The target is a saposin B-type domain-containing protein from Cuerna arida.

Target sequence: MASWTFFVGILLIVSAQRWAEADNLVNLSQEILKKLKTLDAEIANGLGDEKCKSGVKTHADWLKKEVDVCLKAKRAEIRSACEQELAKYPAMIDNFVDTLQRGCRGY

Starting nanobody, numbered sequentially along the chain: EVQLVESGGGLVRAGGSLRLSCAASLRLSDSDRHYVGWFRQDPGKEREFVAAINNFFGTTSYPDSVKGRFTISKDNARNAVYLQMNNLKPEDTAVYYCAVAKSVAKLLEGVDYWGQGTQVTVSS

Computed backbone of the complex, before any changes:
């Protein structure tokens, strides 16, 4: 009795994995945009001086612009390059948040 | 106006290496957001993306066909970008172009500047 149910479940899981892989650029972009909203709040409320906060904001704006442009890319090879570039952004944004929370010491 | 000049192409046997250079007539400043990319083209086909580097963050991108064999790098002192090509195969034969754009996504459709190209020929 479990065999049909397992086969249908396996097919659905495989289909979802394929759709998730096809949407990886969108998923990365959504994660990045969410982290950028957190970063904007840290910039507004952060402890760093204005030079540090302005520098972080400039870099955050560059990341956001890249996300916006990459979401419009149509060619598979360009979308793949976008995925490679954007995959590095979550860690970069986490580092920006950490820098601001430390009052920009070592910035 | 930026002019891009590729060099370092030539004839090499399969398994060999070449290093391409892309020199810009103006300094590509670290303070400006832009990407430098390498593309290649067979006659009668569309240009194929080969490598890209973010000028400020230094992040790089490659298609699977060259990943692990090709390395893009930059030298700010020389205002140049390099493509190190190792373990070359006959299918790597093409004219190689460098390009500058504001986004990795625009490296084919919205290129600000293209070079004239340099021929790479890999013999079996």
């Amino acid at each position: 009795m479990a065999s049909w149910t397992f086969f249908v479940g396996i097919l659905l899981i495989v289909s979802a994995q394929r759709w998730a892989e096809a949407d990886n650029l969108v998923n990365l972009s959504q994660e990045i945009l969410k982290k950028l909203k957190t970063l904007d709040a840290e910039i507004a409320n952060g402890l760093g001086d204005e030079k540090c906060k302005s520098g972080v904001k400039t870099h955050a704006d560059w990341l956001k612009k890249e996300v916006d442009v990459c979401l419009k890319a149509k060619r598979a090879e360009i979308r793949s390059a976008c995925e490679q570039e954007l995959a590095k952004y979550p860690a970069m944004i986490d580092n920006f948040v950490d820098t601001l929370q430390r009052g920009c010491r070592g910035y | 106006e930026v002019q891009l000049v590729e060099s370092g192409g030539g004839l090499v046997r399969a398994g060999g290496s070449l290093r391409l250079s892309c020199a810009a007539s103006l300094r590509l400043s670290d303070s400006d957001r832009h990407y430098v990319g390498w593309f290649r083209q067979d006659p009668g086909k569309e240009r194929e993306f080969v490598a890209a580097i973010n000028n400020f963050f230094g992040t790089t991108s490659y298609p699977d066909s060259v990943k692990g064999r090709f390395t893009i790098s930059k030298d700010n002192a020389r205002n140049a970008v390099y493509l190190q090509m190792n373990n070359l195969k006959p299918e790597d034969t093409a004219v190689y172009y460098c390009a500058v754009a504001k986004s990795v996504a625009k490296l084919l459709e919205g290129v600000d500047y293209w070079g004239q190209g340099t021929q790479v020929t890999v013999s079996s």

All structures and binding outcomes here are computed predictions, and none has been tested experimentally.

## Phe57→Tyr and Leu108→Phe

In the nanobody's CDR2, Phe57 rests against target His59, Trp62, Leu63 and Met92, while Leu108 in CDR3 meets target Arg75, Glu77 and Ile78. Swapping them for tyrosine and phenylalanine, respectively, is predicted to strengthen binding, and this mutant becomes the current lead.

Tyr57 gives up Trp62 but adds a hydrogen bond to His59, and Phe108 trades Arg75 for Ala81. Other contacts shift too, including the loss of a salt bridge between binder Glu46 and Arg75. The new hydrogen bond or the broader ring at 108 could explain the gain.

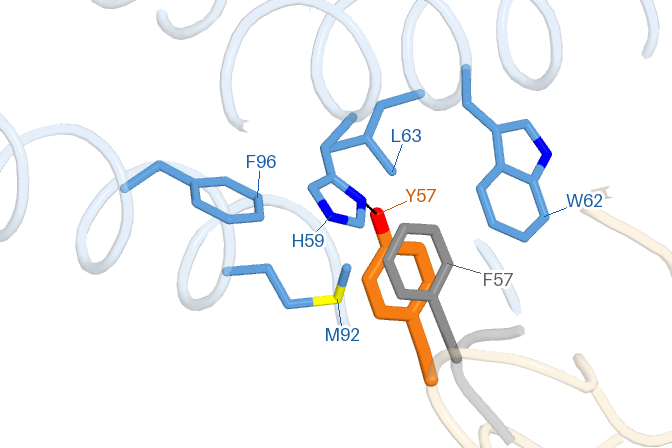
Phe57→Tyr near target His59, Trp62, Leu63 and Met92, with the old side chain gray, the new one orange and target residues blue. Dashes in these pictures mark polar contacts in a single prediction; the text follows the consensus of the predictions, so the two can differ.

## Arg33→Tyr and Ser103→Thr

Binder Arg33 in CDR1 lies against target Trp62, and Ser103 in CDR3 only grazes target Glu66 and Val69. With both swapped, the mutant scores far below the current lead. It cannot be placed reliably on the target, so there are no contacts to show which swap is responsible.

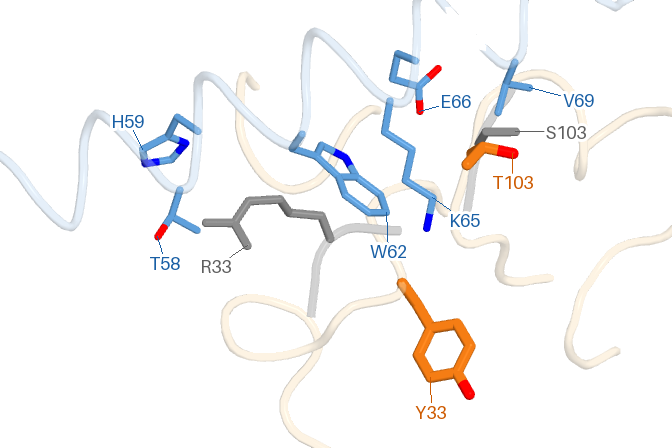
Arg33→Tyr and Ser103→Thr near target Trp62, Lys65, Glu66 and Val69.

## Phe108→His

The binder's Phe108 covers target Glu77, Ile78 and Ala81. Histidine in its place is expected to reduce affinity sharply. No dependable binding arrangement emerges, but a smaller, more polar ring is plausibly a poor partner for the nonpolar Ile78 and Ala81.

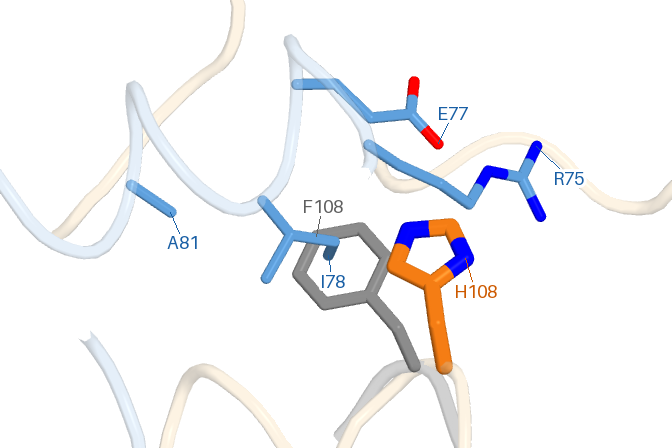
Phe108→His beside target Arg75, Glu77, Ile78 and Ala81.

## Phe56→Gln and Phe108→Val

This mutant replaces two binder rings: Phe56 in CDR2, which touches target His59 and Trp62, and Phe108, on target Glu77, Ile78 and Ala81. Computed binding goes down.

Gln56 keeps only Trp62. Val108 touches Arg75 and Ile78, leaving Glu77 and Ala81 to the binder's framework residue Phe49. Valine may be too small to stand in for the ring, though the glutamine could also contribute.

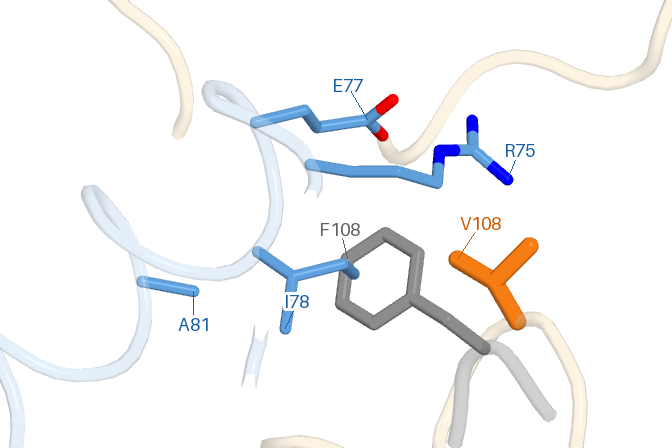
Phe108→Val beside target Arg75, Glu77, Ile78 and Ala81.

## Arg33→Tyr and Ser61→Asp

The swap at binder Arg33, which leans on target Trp62, now comes with one in CDR2. There Ser61 hydrogen-bonds to the backbone of target Ala81 and touches Ala81 and Gln84. The predicted effect is strongly negative, and the complex has no trustworthy model. Aspartate would bring negative charge near target Glu85, but the tyrosine is also a suspect.

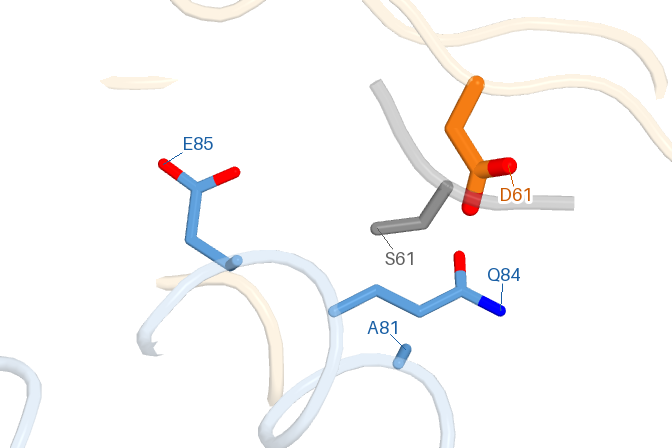
Ser61→Asp near target Ala81, Gln84 and Glu85.

## Val104→Glu

Val104 in the binder's CDR3 nestles against target Ala81, Cys82 and Glu85, while its backbone hydrogen-bonds to target Glu66. Glutamate here is predicted to weaken binding greatly. The nanobody's placement becomes uncertain, probably because the swap forces a negative charge into a partly nonpolar site flanked by glutamates.

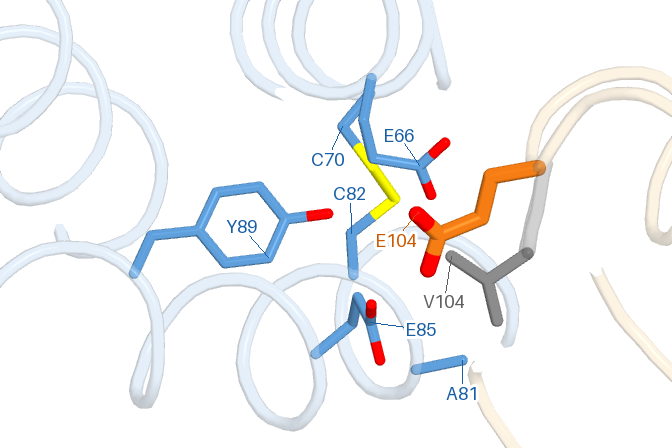
Val104→Glu, laid onto the earlier design's pose, among target Glu66, Ala81, Cys82 and Glu85.

## Tyr57→Trp and Phe108→Ile

Binder Tyr57 hydrogen-bonds to target His59 and lies against it, Leu63 and Met92, while Phe108 spans target Glu77, Ile78 and Ala81. The double mutant scores below the current lead.

Trp57 reaches Trp62 and keeps Leu63 and Met92, but loses His59 altogether. Ile108, like valine before it, touches Arg75 and Ile78. Both swaps undo contacts gained in the first mutant, so either may account for the decline.

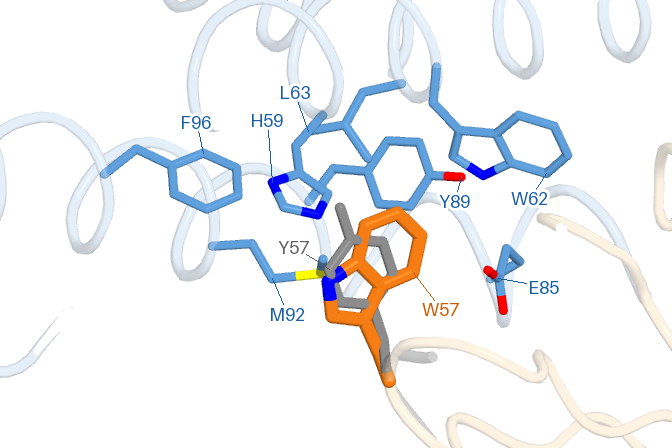
Tyr57→Trp near target His59, Trp62, Leu63 and Met92.

## Arg33→Tyr and Phe108→Trp

Larger aromatic groups replace binder Arg33, next to target Trp62, and Phe108, over target Glu77, Ile78 and Ala81. Computed binding goes down steeply, leaving no credible structure to inspect. Every mutant carrying Tyr33 has behaved this way, which suggests that the ring fits poorly. It never appears alone, however, and tryptophan at 108 cannot be judged separately.

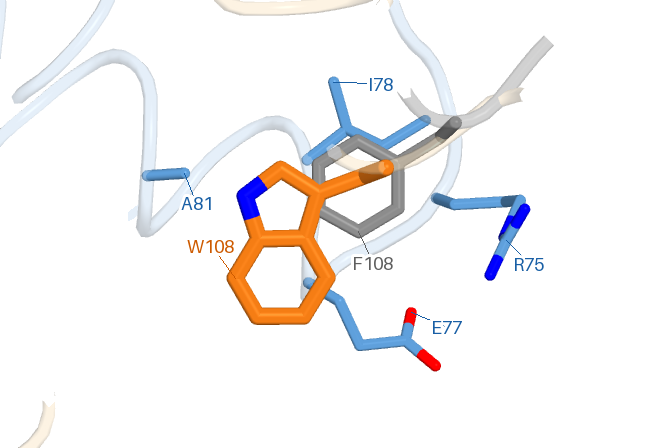
Phe108→Trp beside target Arg75, Glu77, Ile78 and Ala81.

## Val104→Thr

Threonine has much the same shape as binder Val104, which touches target Ala81, Cys82 and Glu85, but carries a hydroxyl in place of a methyl. Predicted binding is essentially unchanged, and the current lead keeps valine.

Thr104 retains the backbone hydrogen bond to target Glu66 and adds a side-chain bond to it, while losing Glu85. The new bond may only repay the cost of taking a hydroxyl out of water.

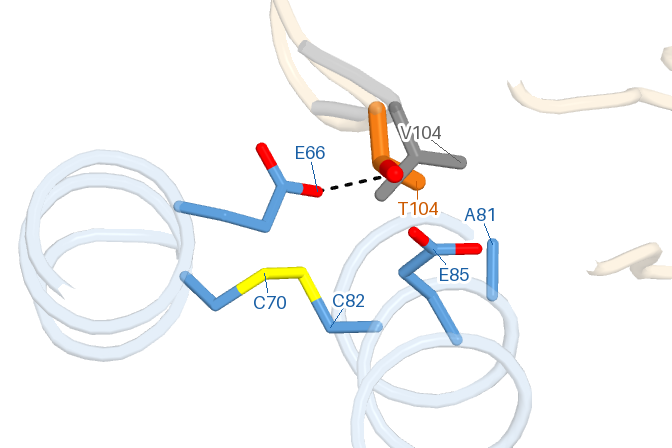
Val104→Thr among target Glu66, Ala81, Cys82 and Glu85.

## Phe56→Val and Val104→Ile

Here binder Phe56, against target His59 and Trp62, gets smaller, and Val104, against target Ala81, Cys82 and Glu85, gains a carbon. The pair is expected to enhance affinity, and both swaps enter the current lead.

Val56 touches only Trp62, so a ring there appears dispensable. Ile104 keeps Ala81, Cys82 and the backbone bond to target Glu66, and now leans on Glu66 instead of Glu85. It may fill the space between the target's helices better, although neither swap is tested alone.

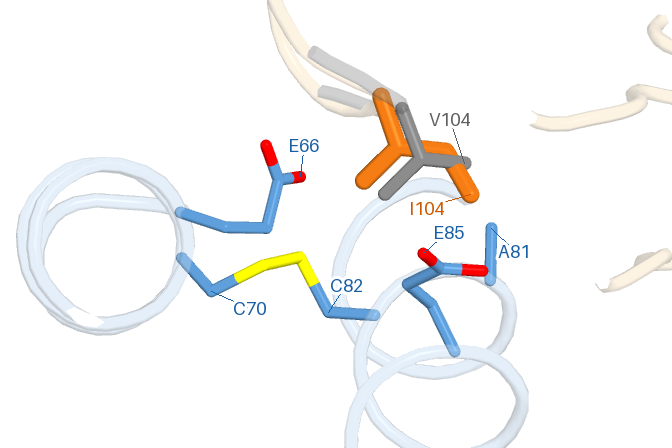
Val104→Ile among target Glu66, Ala81, Cys82 and Glu85.

## Tyr35→His and Thr59→Glu

Binder Tyr35 in CDR1 lies against target Glu66 and Glu85, and Thr59 in CDR2 touches target Lys88. Both hydrogen-bond to Glu85. Swapping the two has a negative predicted effect.

His35 still bonds to Glu85 but no longer reaches Glu66. Binder Glu59 stays beside Lys88 without forming a salt bridge, and its bond to Glu85 is gone. Lost packing and repulsion between neighbouring carboxylates are both plausible causes.

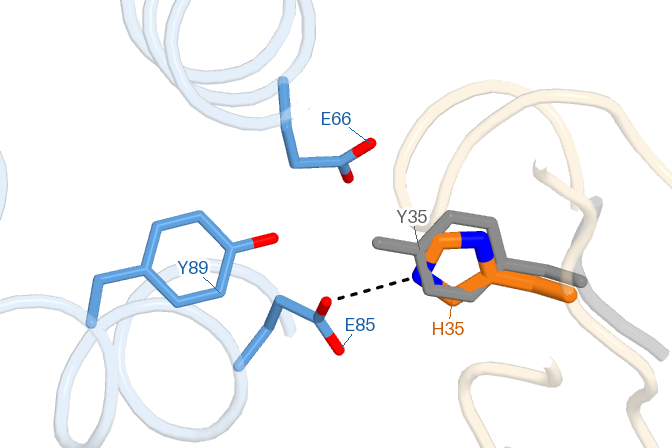
Tyr35→His near target Glu66, Glu85 and Tyr89.

## Phe108→His with Val56 and Ile104 present

Histidine again replaces binder Phe108, which still covers target Glu77, Ile78 and Ala81. The mutant scores far below the current lead.

This time contacts can be seen: His108 keeps Ile78 and Ala81 but loses Glu77, and binder Ser61 lets go of Ala81. The same single swap has now been costly in two backgrounds, which suggests that this patch needs a hydrophobic side chain and that a ring alone is not enough.

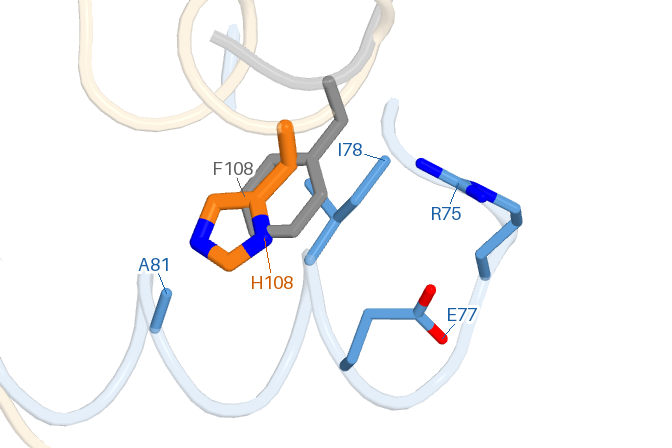
Phe108→His next to target Arg75, Glu77, Ile78 and Ala81.

## Glu109→Asp

Glu109 in the binder's CDR3 brushes target Ile78, and aspartate shortens it while keeping the charge. Computed binding stays about level, so the swap is not kept. Asp109 makes no lasting contact with the target, implying that the touch on Ile78 contributes little.

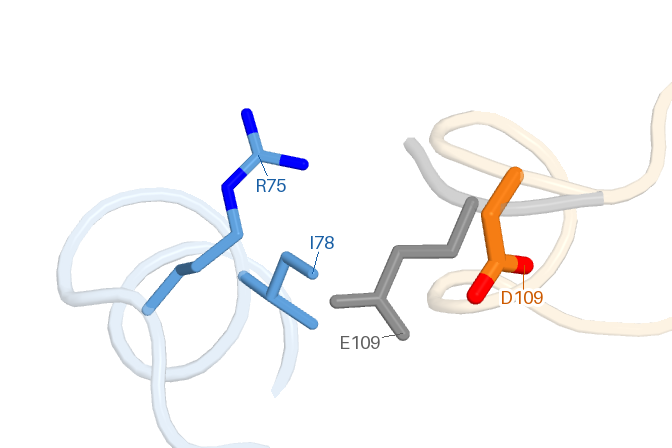
Glu109→Asp near target Arg75 and Ile78.

## Tyr57→Asp

Binder Tyr57 bonds to target His59 and sets its ring against His59, Leu63 and Met92. With aspartate there, the predicted effect is heavily negative. No reliable complex results, most likely because a short, charged side chain cannot cover the greasy surface of Leu63 and Met92.

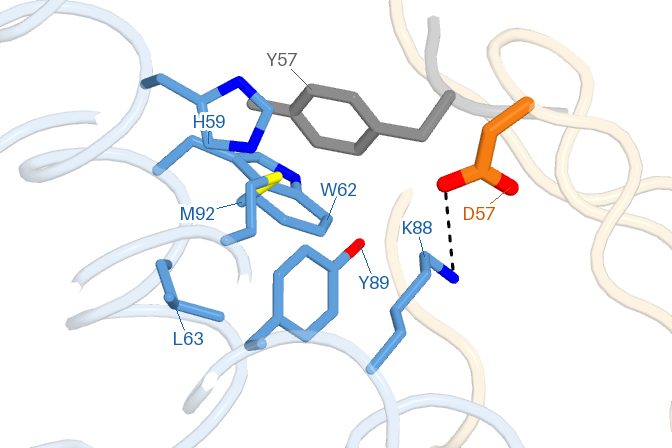
Tyr57→Asp near target His59, Trp62, Leu63 and Met92.

## Tyr35→Phe

This swap removes only the hydroxyl of binder Tyr35, which rests on target Glu66 and Glu85 and hydrogen-bonds to Glu85. It is predicted to strengthen binding, and Phe35 joins the current lead.

The ring still lies against both glutamates, but the hydrogen bond disappears, as does one from binder Arg33 to the backbone of target Trp62. These losses do not explain a gain. Perhaps the hydroxyl was crowded or costly to bury, with binder Asn54 and Thr59 already serving Glu85.

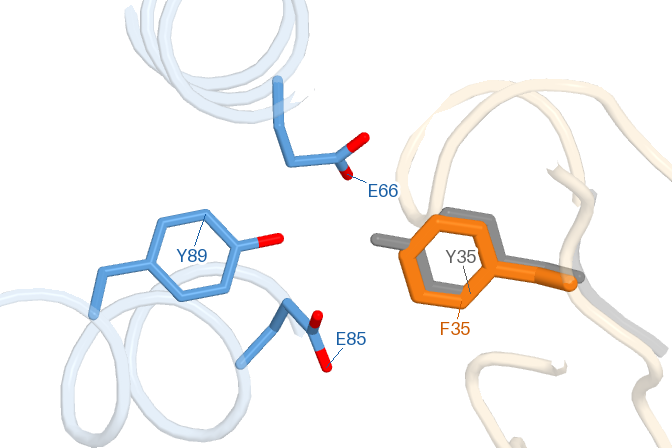
Tyr35→Phe near target Glu66, Glu85 and Tyr89.

## Thr60→Lys and Ala105→Val

Both binder residues make only glancing contact: Thr60 in CDR2 with target Gln84, and Ala105 in CDR3 with target Glu66, Val69, Ile78 and Cys82. The mutant scores about level with the current lead, and neither swap is carried forward.

Lys60 remains peripheral, while Val105 settles against target Val69, Cys70 and Ile78. The contacts do not reveal why this extra packing brings no benefit.

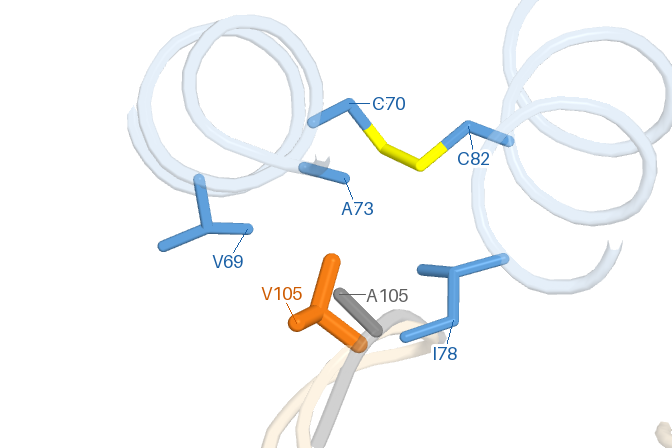
Ala105→Val near target Val69, Cys70, Ile78 and Cys82.

## Arg33→Asn and Ile104→Leu

In the current lead, binder Arg33 touches target Trp62 and forms a salt bridge with target Glu66. Ile104 sits on target Ala81 and Cys82, its backbone bonded to Glu66. Swapping both leaves expected affinity much the same, so neither is adopted.

Asn33 falls away from the target, but binder His34 takes up Trp62 and Phe49 adds packing elsewhere. Leu104 preserves isoleucine's contacts and adds Glu85. The salt bridge may be dispensable, or these gains may offset its loss.

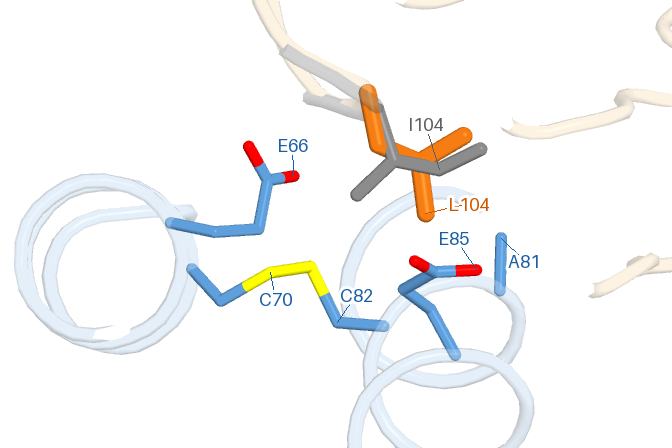
Ile104→Leu among target Glu66, Ala81, Cys82 and Glu85.

## Phe35→Asn and Phe108→Leu

Binder Phe35 lies across target Glu66 and Glu85, and Phe108 across target Glu77, Ile78 and Ala81. Replacing both is expected to reduce affinity greatly.

Asn35 makes no sustained target contact. Leu108 returns to Arg75 and Ile78, and binder Glu109 loses Ile78. Giving up the packing of both rings probably explains the drop, though their shares cannot be separated.

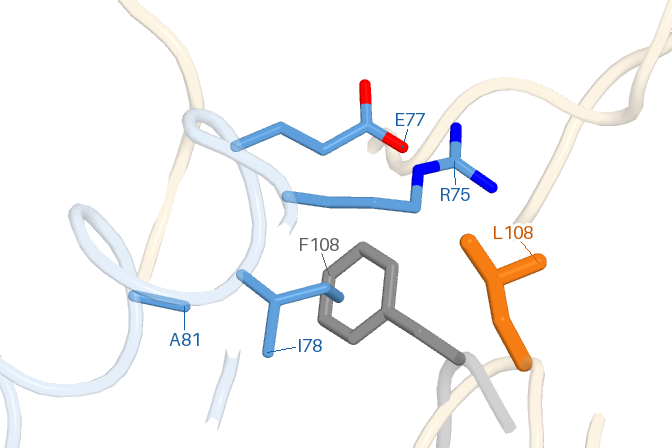
Phe108→Leu beside target Arg75, Glu77, Ile78 and Ala81.

## The resulting design and what the target favors

The best design carries Tyr35→Phe, Phe56→Val, Phe57→Tyr, Val104→Ile and Leu108→Phe. It scores far above the starting nanobody, and its interface is modelled with confidence.

Final sequence: EVQLVESGGGLVRAGGSLRLSCAASLRLSDSDRHFVGWFRQDPGKEREFVAAINNVYGTTSYPDSVKGRFTISKDNARNAVYLQMNNLKPEDTAVYYCAVAKSIAKLFEGVDYWGQGTQVTVSS

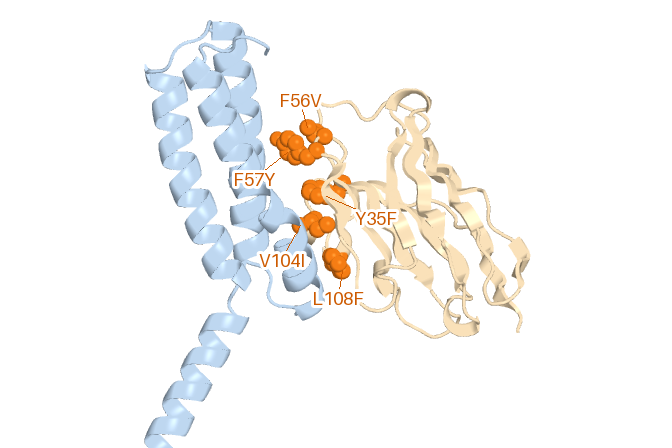
The whole final complex, with the target pale blue, the binder pale orange and side chains that differ from the start as orange spheres.

The predictions favor well-fitted, largely hydrophobic side chains on this target's helices, even beside its glutamates. Binder position 57 does best with tyrosine, which covers target Leu63 and Met92 and bonds to His59. Position 108 favors phenylalanine across target Glu77, Ile78 and Ala81, and position 35 favors phenylalanine against target Glu66 and Glu85. Position 104 suits a branched, uncharged residue such as isoleucine on target Ala81 and Cys82, with its backbone bonded to Glu66.

Around these, binder Asn54 and Thr59 hydrogen-bond to target Glu85, and the backbone of binder Tyr62 bonds to target Gln84. Binder Val56 and Arg33 rest on target Trp62, with Arg33 also pairing with Glu66. Positions 60, 105 and 109 appear tolerant of the swaps tried.

The predictions argue most clearly against acidic residues at binder positions 57 and 104 and histidine at 108. With less certainty, because these swaps came in pairs, they also disfavor tyrosine at 33, smaller polar residues at 35, acids at 59 and 61, and aliphatic side chains at 108.